Designing a nanobody against Bacillus subtilis YnaB

The target is YnaB, an uncharacterized protein from Bacillus subtilis: MEDATFHFKDPASPQEISDIEQKLGVTFPNDYKEFLLQHNGMEMFDGIEILSLEGIIEYNEVQDFPEGYVLIGYHFDGRYVIDTNKSKNGLGYMLYLDSIDDIEDAINLDSNFEIWFDMLVSLNGTKYWEVNPNLQEYYKLVSE

The starting binder is a nanobody, numbered sequentially along its chain: QWQLVESGGGLVQAGGSLRLSCTASGFTISNFLMGWYRQTAGNEREWVAFISIGGSTYYADSVKGRFTISRDNAKNTVYLQMNSLKPEDTAVYYCATGFLGRLGRGSWGQGTPVTVSS

In silico complex, binder last:
């Protein structure tokens, strides 16, 4: 029986998003911003979190990432990161890091935020890139 | 071409029930997270329910215990059974693949309006 948390938070304002972009010196991808405009974060599956804008400020202060990389969530102690340098090309800007990984060891999920979110929820919080890479390829093809 | 067509909305008195349908063409719903959303005038769309590929269901707190999402893969159709309807449930209801409703598609469709009178 499913026992998972699934809780969207209240929307962020456009001004709140813009303020954080300016503070971090980045431009967030449009699909991630559309999520924030509906929900300033969420918790799901009792171990997965998409950070609020306030949480982004707090938790990114302790990361030693190159310019343009933004921690946006957790999967237990694993980390979800947007590479805003890659989002200009419209390709895979979602990264996953284990708790001890440096950014050069990140797994490129070959995904934008929208596809990542849909796949993660579709498979009940499973790290789908570890268990079914063919399903991820199919999902990307039908989404183009 | 991918299409989702919502139907089953209407006018109903509080305490009543409706079943919404969402029939897909051009793709197979069993391969996707499917969801229902609703929107009132002047507000952002509100998530209502998801059904995962594996059949797990998730609901907004405001509808838990009253609404049930389901699917019939043979008919390529998703349903939203809405019981114990309240005036606050008045909205245009949309179905979509995924959270943003844009996987393989451009924009949201017309939806199916539901009005719950007191």
């Amino acid at each position: 029986m499913e026992d998972a948390t699934f809780h969207f938070k209240d929307p962020a304002s456009p001004q709140e998003i813009s303020d954080i972009e300016q503070k971090l010196g980045v431009t967030f991808p449009n699909d991630y911003k559309e999520f924030l405009l509906q929900h300033n974060g969420m918790e799901m599956f009792d171990g997965i979190e998409i950070l609020s804008l306030e949480g982004i400020i707090e938790y990114n202060e302790v990361q030693d990432f190159p310019e343009g990389y933004v921690l946006i969530g957790y999967h237990f102690d694993g980390r979800y990161v947007i590479d805003t340098n890659k989002s200009k090309n419209g390709l895979g800007y979602m990264l996953y890091l284990d708790s001890i990984d440096d950014i050069e060891d990140a797994i490129n999920l070959d995904s934008n935020f929208e596809i990542w979110f849909d796949m993660l929820v579709s498979l009940n919080g499973t790290k789908y890139w570890e268990v079914n890479p063919n399903l991820q390829e199919y999902y990307k093809l039908v989404s183009e | 071409q991918w299409q989702l067509v919502e139907s089953g909305g209407g006018l109903v008195q509080a305490g009543g029930s409706l079943r919404l349908s969402c029939t897909a063409s051009g793709f197979t719903i069993s391969n996707f997270l499917m969801g229902w959303y609703r929107q009132t005038a002047g507000n952002e769309r509100e998530w209502v329910a998801f059904i995962s590929i594996g059949g797990s269901t998730y609901y907004a707190d405001s509808v838990k215990g009253r609404f049930t999402i389901s699917r019939d893969n043979a008919k390529n159709t998703v349903y939203l059974q809405m019981n114990s309807l309240k005036p606050e449930d008045t909205a245009v209801y949309y179905c979509a693949t995924g959270f943003l409703g844009r996987l393989g598609r451009g924009s949201w469709g017309q939806g199916t309006p539901v009005t719950v009178s007191s």

The site is mostly helical. It combines the target's aromatic Phe6, Phe8, Phe35, Phe45 and Phe117 with acidic Asp31, Glu34, Glu114 and Asp118, and a stretch from Val121 to Asn124. All structures here are modelled, and every effect on binding comes from a computed interface score rather than an experiment. Each variant is made from the template, meaning the best design so far.

What happens when the nanobody receives Leu33Gln in its CDR1 loop and Gly104Val in CDR3? Predicted affinity falls sharply. Leu33 rests against the target's Asp118 and Val121, while Gly104 only grazes the target's Val142 and Ser143. The variant cannot be placed reliably. Polar glutamine may suit that valine poorly, but either mutation could be responsible.

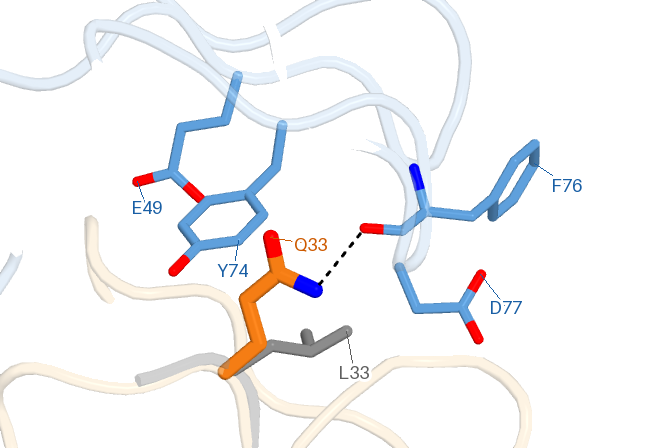
Leu33Gln near target Glu49, Tyr74 and Phe76, with the old binder overlaid on the new pose, the old side chain gray, the new orange and target residues blue. In every panel, a dashed line is a polar contact in that particular model; a bond that most other predictions lack is treated as absent in the text.

How does Tyr58Ile in CDR2 fare alongside Gly104Leu? The calculation disfavors the pair. Tyr58 lies against the target's Phe6 and Phe45 and hydrogen-bonds to its Asn124. Isoleucine has neither ring nor hydroxyl, which may matter, though the variant has no dependable model to check.

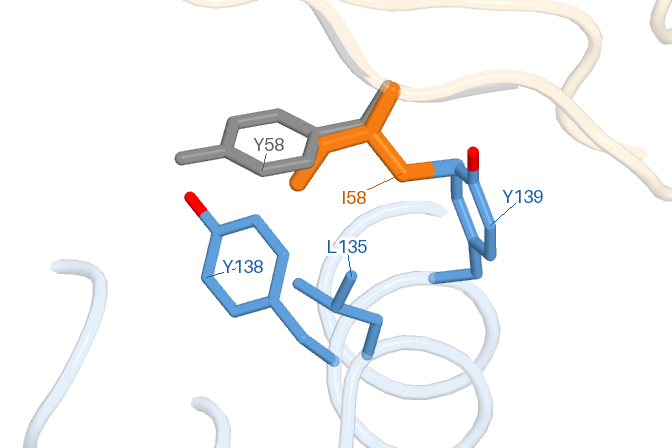
Tyr58Ile near target Leu135, Tyr138 and Tyr139, with the old binder overlaid on the new pose.

What if Tyr58Ile comes with its CDR2 neighbor Ser56His? This variant is expected to be a weaker binder. Both original residues hydrogen-bond to the target's Asn124, so the mutations may disturb a shared polar anchor. The new binding geometry is uncertain.

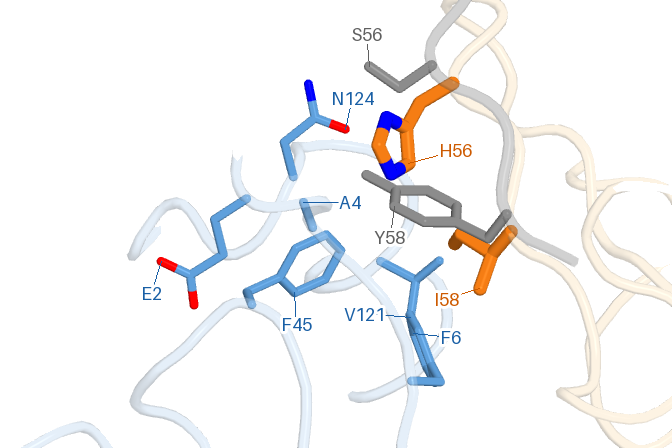
Tyr58Ile and Ser56His with target Phe6, Phe45 and Asn124.

What does Leu100Phe do in CDR3? It is predicted to boost binding, and the variant becomes the template. Leucine touches the target's Asp31 and Glu114; phenylalanine keeps both and adds Glu34 and Phe113. The broader ring plausibly covers more of these helices, although contacts elsewhere shift too.

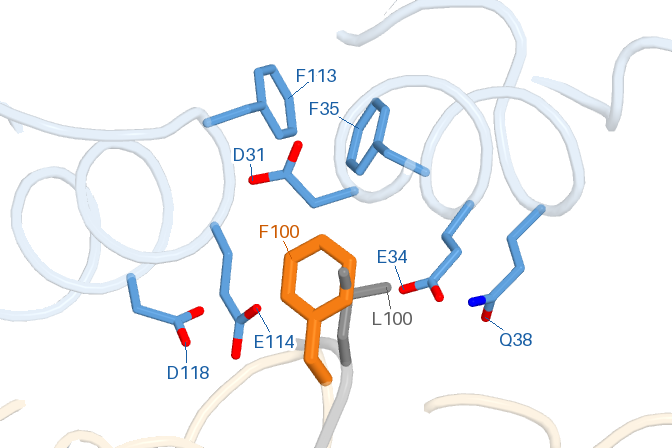
Leu100Phe with target Asp31, Glu34, Phe113 and Glu114.

How does Gly104Arg perform alone? It is inferior by the score. Like glycine, arginine merely brushes the target's tail, now including Glu144, and forms no salt bridge there. Elsewhere some contacts appear, but the binder's Asn31 and Ile53 lose backbone hydrogen bonds to the target's Tyr139 and Ser122, a possible cost in this template.

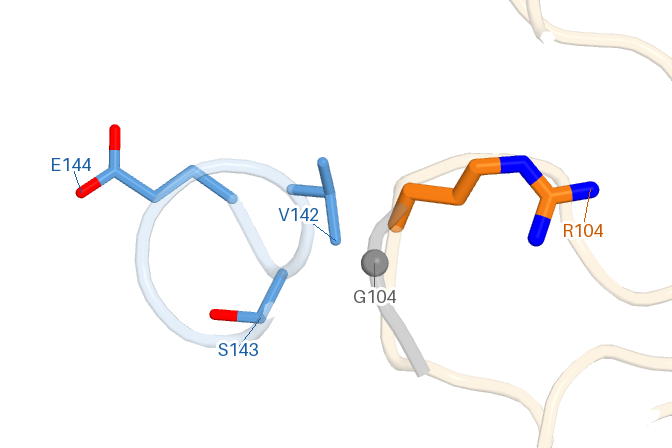
Gly104Arg with target Val142, Ser143 and Glu144.

What follows from Ser52Asn in CDR2 together with the reversal Phe100Leu? Predicted affinity rises, and both mutations carry forward. Asn52 keeps serine's contacts with the target's Ser122 and Asn124 and adds hydrogen bonds to the target backbone at Val121 and Ser122. Leu100 gives up the target's Phe113. This template differs from the start only by Ser52Asn, so asparagine earns the gain over that design, probably because its longer amide reaches more partners.

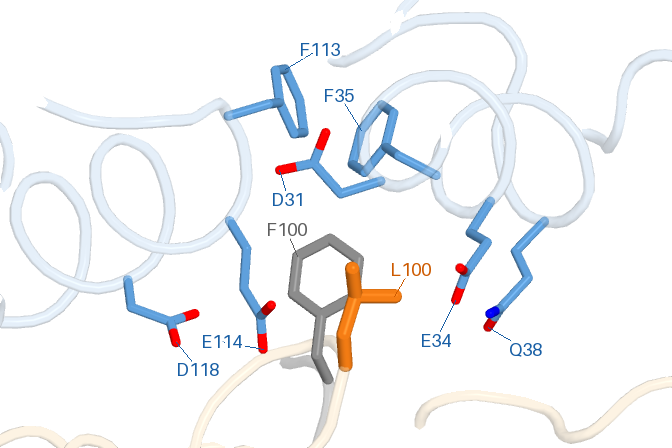
Phe100Leu with target Asp31, Glu34, Phe113 and Glu114.

What about Ile53Leu in CDR2 with Arg102Pro in CDR3? The calculation strongly disfavors them. Leu53 retains the target's Ser122 and adds its Asn134, while position 102 makes little contact before or after. However, the binder's Phe50 loses the target's Phe8 and Phe117, and binder Phe32 loses target Val142. Proline restricts the backbone and might reshape CDR3, but its effect is not isolated.

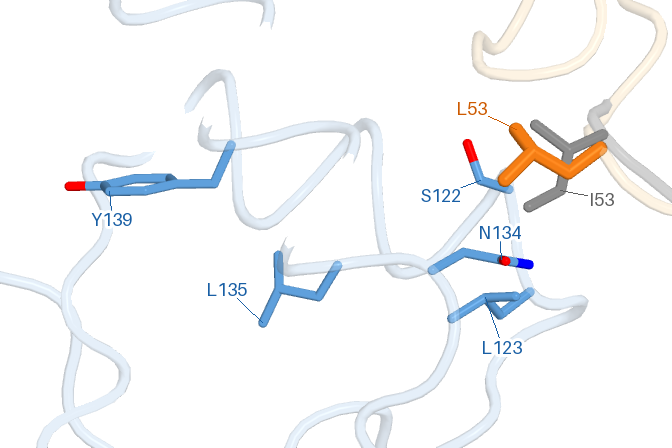
Ile53Leu with target Ser122, Leu123 and Asn134.

How do the CDR2 mutations Phe50Trp and Tyr58Leu fare? A much weaker binder is expected. Phe50 sits against the target's Phe6, Phe8 and Phe117, near the patch covered by binder Tyr58. No trustworthy pose emerges; tryptophan may crowd this aromatic cluster, while leucine cannot make tyrosine's hydrogen bond.

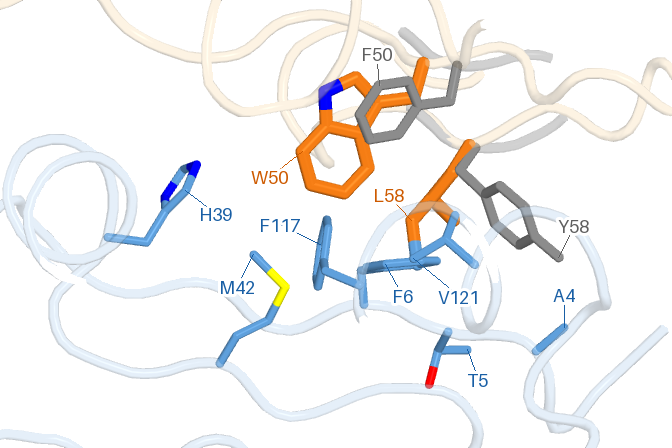
Phe50Trp and Tyr58Leu with target Phe6, Phe117 and Val121.

What does Tyr58Ser do by itself? It is predicted to diminish binding greatly. The model no longer settles on a clear arrangement. Serine keeps a hydroxyl, but is probably too short to replace tyrosine against the target's Phe6, Phe45 and Asn124.

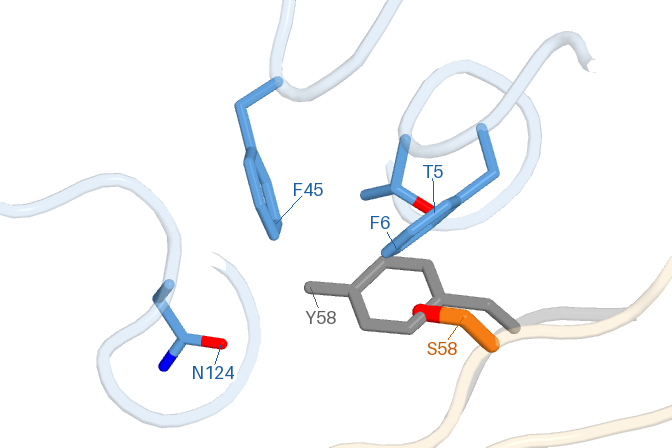
Tyr58Ser with target Phe6, Phe45 and Asn124.

And Asn52Leu combined with Tyr58Val? The variant is far inferior by the score. Its placement is unreliable, but neither new side chain can form the hydrogen bonds that the originals make with the target's Val121, Ser122 and Asn124, a likely penalty.

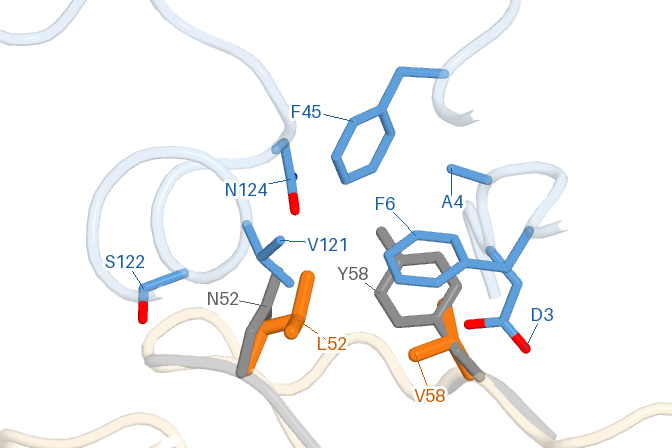
Asn52Leu and Tyr58Val with target Phe6, Val121, Ser122 and Asn124.

Where do Leu33Arg and Arg102Leu lead? Predicted affinity drops steeply. In the template, Leu33 meets the target's Val121, while Arg102 hardly engages. As with glutamine earlier, a polar residue at 33 may spoil a hydrophobic contact, although the second mutation and an unresolved pose leave that open.

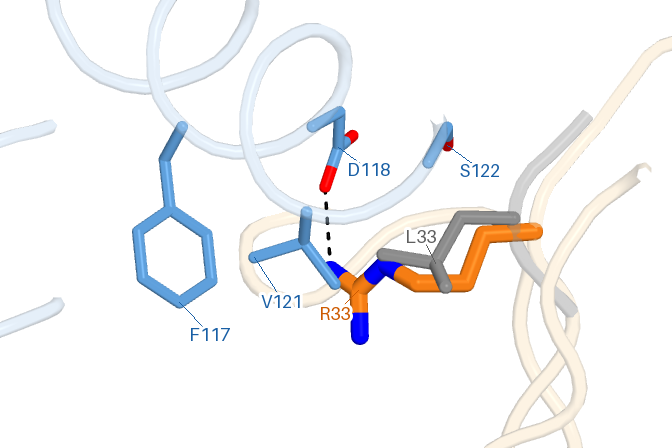
Leu33Arg with target Phe117, Asp118 and Val121.

What comes of Ile53Gln with Gly98Asn in CDR3? The pair is heavily disfavored by the calculation. Ile53 leans on the target's Ser122, and Gly98 skims its Asp118. There may be little room for a side chain at 98, but without a credible pose the contacts offer no explanation.

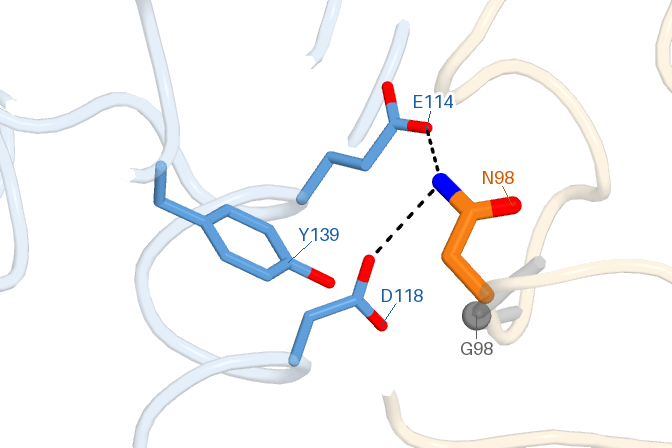
Gly98Asn with target Glu114, Asp118 and Tyr139.

How does Tyr58Ile behave on its own? The variant is expected to bind far more weakly. It has no well-defined pose, and the result suggests that hydrophobic bulk alone cannot replace tyrosine's ring and hydroxyl at the target's Phe6, Phe45 and Asn124.

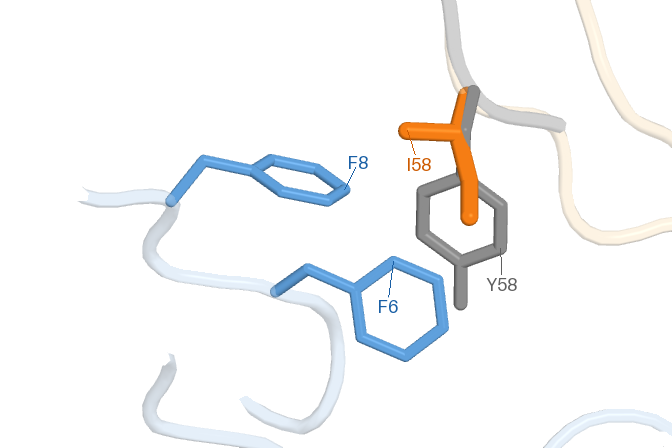
Tyr58Ile near target Phe6 and Phe8, with the old binder overlaid on the new pose.

What if Leu100Phe accompanies Tyr58Ile? Predicted affinity falls below the template's, though less severely. Ile58 contacts the target's Ala4, Phe6 and Phe45 but lacks the bond to Asn124. Phe100 trades the target's Asp31 for Phe35 and Phe113, and this aromatic packing may partly compensate.

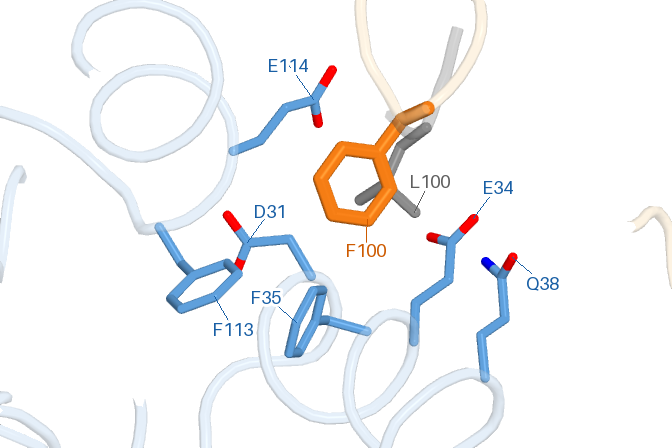
Leu100Phe with target Glu34, Phe35, Phe113 and Glu114.

What is the effect of Tyr58Phe with Gly101His in CDR3? The variant is probably inferior by the score. Phe58 preserves packing with the target's Phe6 and Phe45 but loses the bond to Asn124. Position 101 stays in marginal contact with target Glu114, and binder Phe50 loses target Phe8 and Phe117. This hints that the hydroxyl matters, without isolating it.

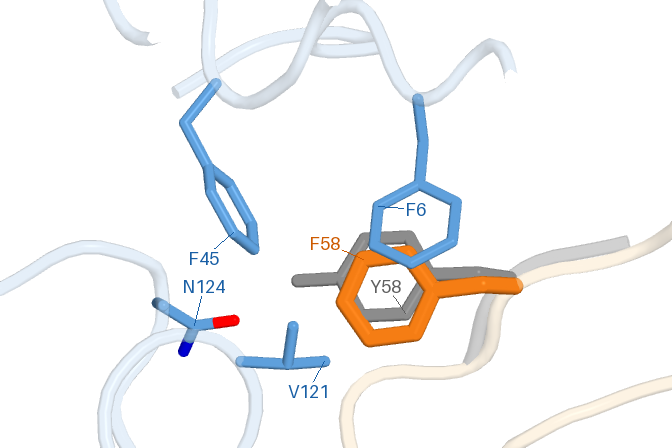
Tyr58Phe with target Phe6, Phe45 and Asn124.

How does Gly54Leu in CDR2 fare with Gly104Arg? The calculation favors the pair, which enters the template. Where Gly54 only grazes the target's Ser122, leucine lies against its Leu123 and Asn124. Position 104 goes from no stable contact to a glancing one with target Glu144. The added packing is a plausible reason, since Gly104Arg alone is disfavored in an earlier template, but Gly54Leu is not tested separately.

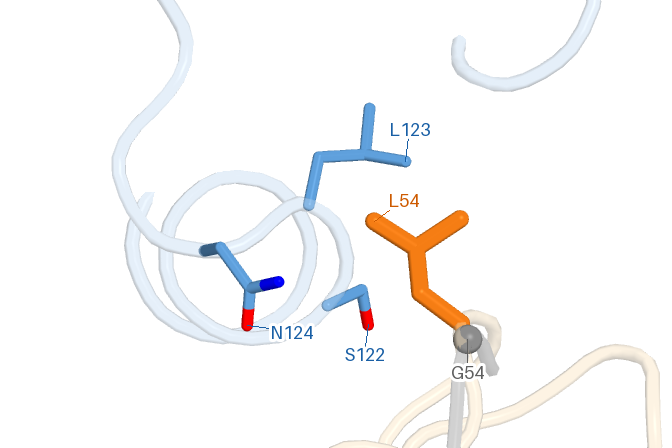
Gly54Leu with target Ser122, Leu123 and Asn124.

What does Ser56His do alone? It is predicted to diminish binding. Histidine keeps serine's hydrogen bond to the target's Asn124 and adds packing against it, and further contacts appear elsewhere. The contacts do not explain the decline; more of them need not mean a better design.

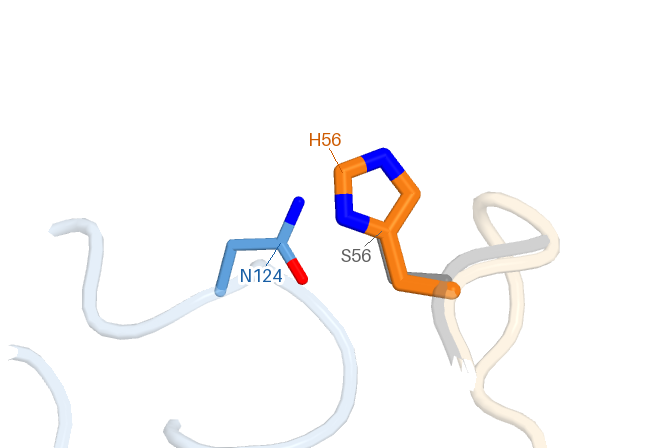
Ser56His with target Asn124.

What happens with Ile29Val in CDR1 and Ile53Leu? A stronger binder is expected, and both mutations are kept. Position 29 has no lasting target contact either way. Leu53 stays against the target's Ser122 and gains a backbone-to-backbone hydrogen bond with it, while losing target Leu135. The backbones of binder Gly101 and Arg102 also bond to target Glu114. The loops may be seated better, but neither mutation can be credited alone.

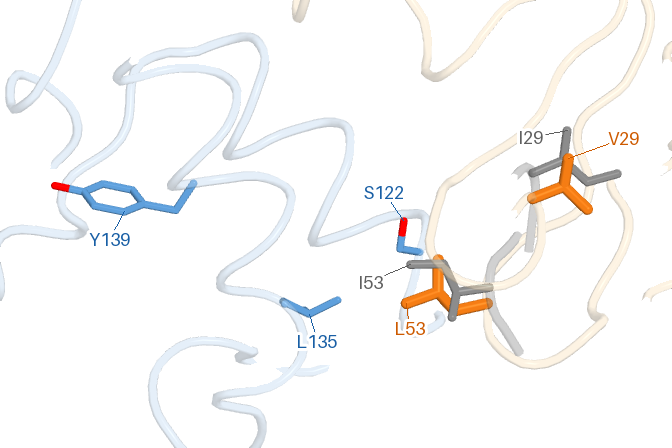
Ile53Leu and Ile29Val with target Ser122, Leu135 and Tyr139.

The best design overall carries Ile29Val, Ser52Asn, Ile53Leu, Gly54Leu and Gly104Arg. It is far superior to the start by the score, and its interface is predicted with confidence. Its sequence is: QWQLVESGGGLVQAGGSLRLSCTASGFTVSNFLMGWYRQTAGNEREWVAFINLLGSTYYADSVKGRFTISRDNAKNTVYLQMNSLKPEDTAVYYCATGFLGRLRRGSWGQGTPVTVSS

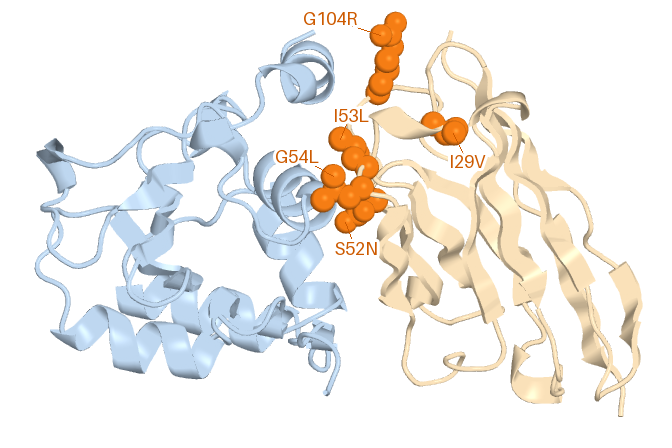
The whole final complex, with the target pale blue, the binder pale orange and side chains that differ from the start as orange spheres.

The predictions favor a binder that meets YnaB's phenylalanines with aromatic rings. Binder Trp47 and Phe50 cover target Phe6 and Phe8, binder Tyr58 covers target Phe6 and Phe45, and binder Phe99 reaches target Phe8, Phe35 and Phe117, although positions 47 and 99 are never varied. Along the target's Val121 to Asn124, they favor hydrogen bonds from the binder's Asn52, Ser56 and Tyr58, flanked by leucines at 33, 53 and 54. In CDR3, position 100 accepts leucine or phenylalanine, and Arg102 pairs with the target's Glu34 in the final model.

The calculations argue most clearly against replacing the binder's Tyr58, and also against histidine at 56. On the weaker evidence of paired mutations, they discourage polar or charged residues at 33, tryptophan at 50, leucine at 52, glutamine at 53, asparagine at 98, and proline or leucine at 102.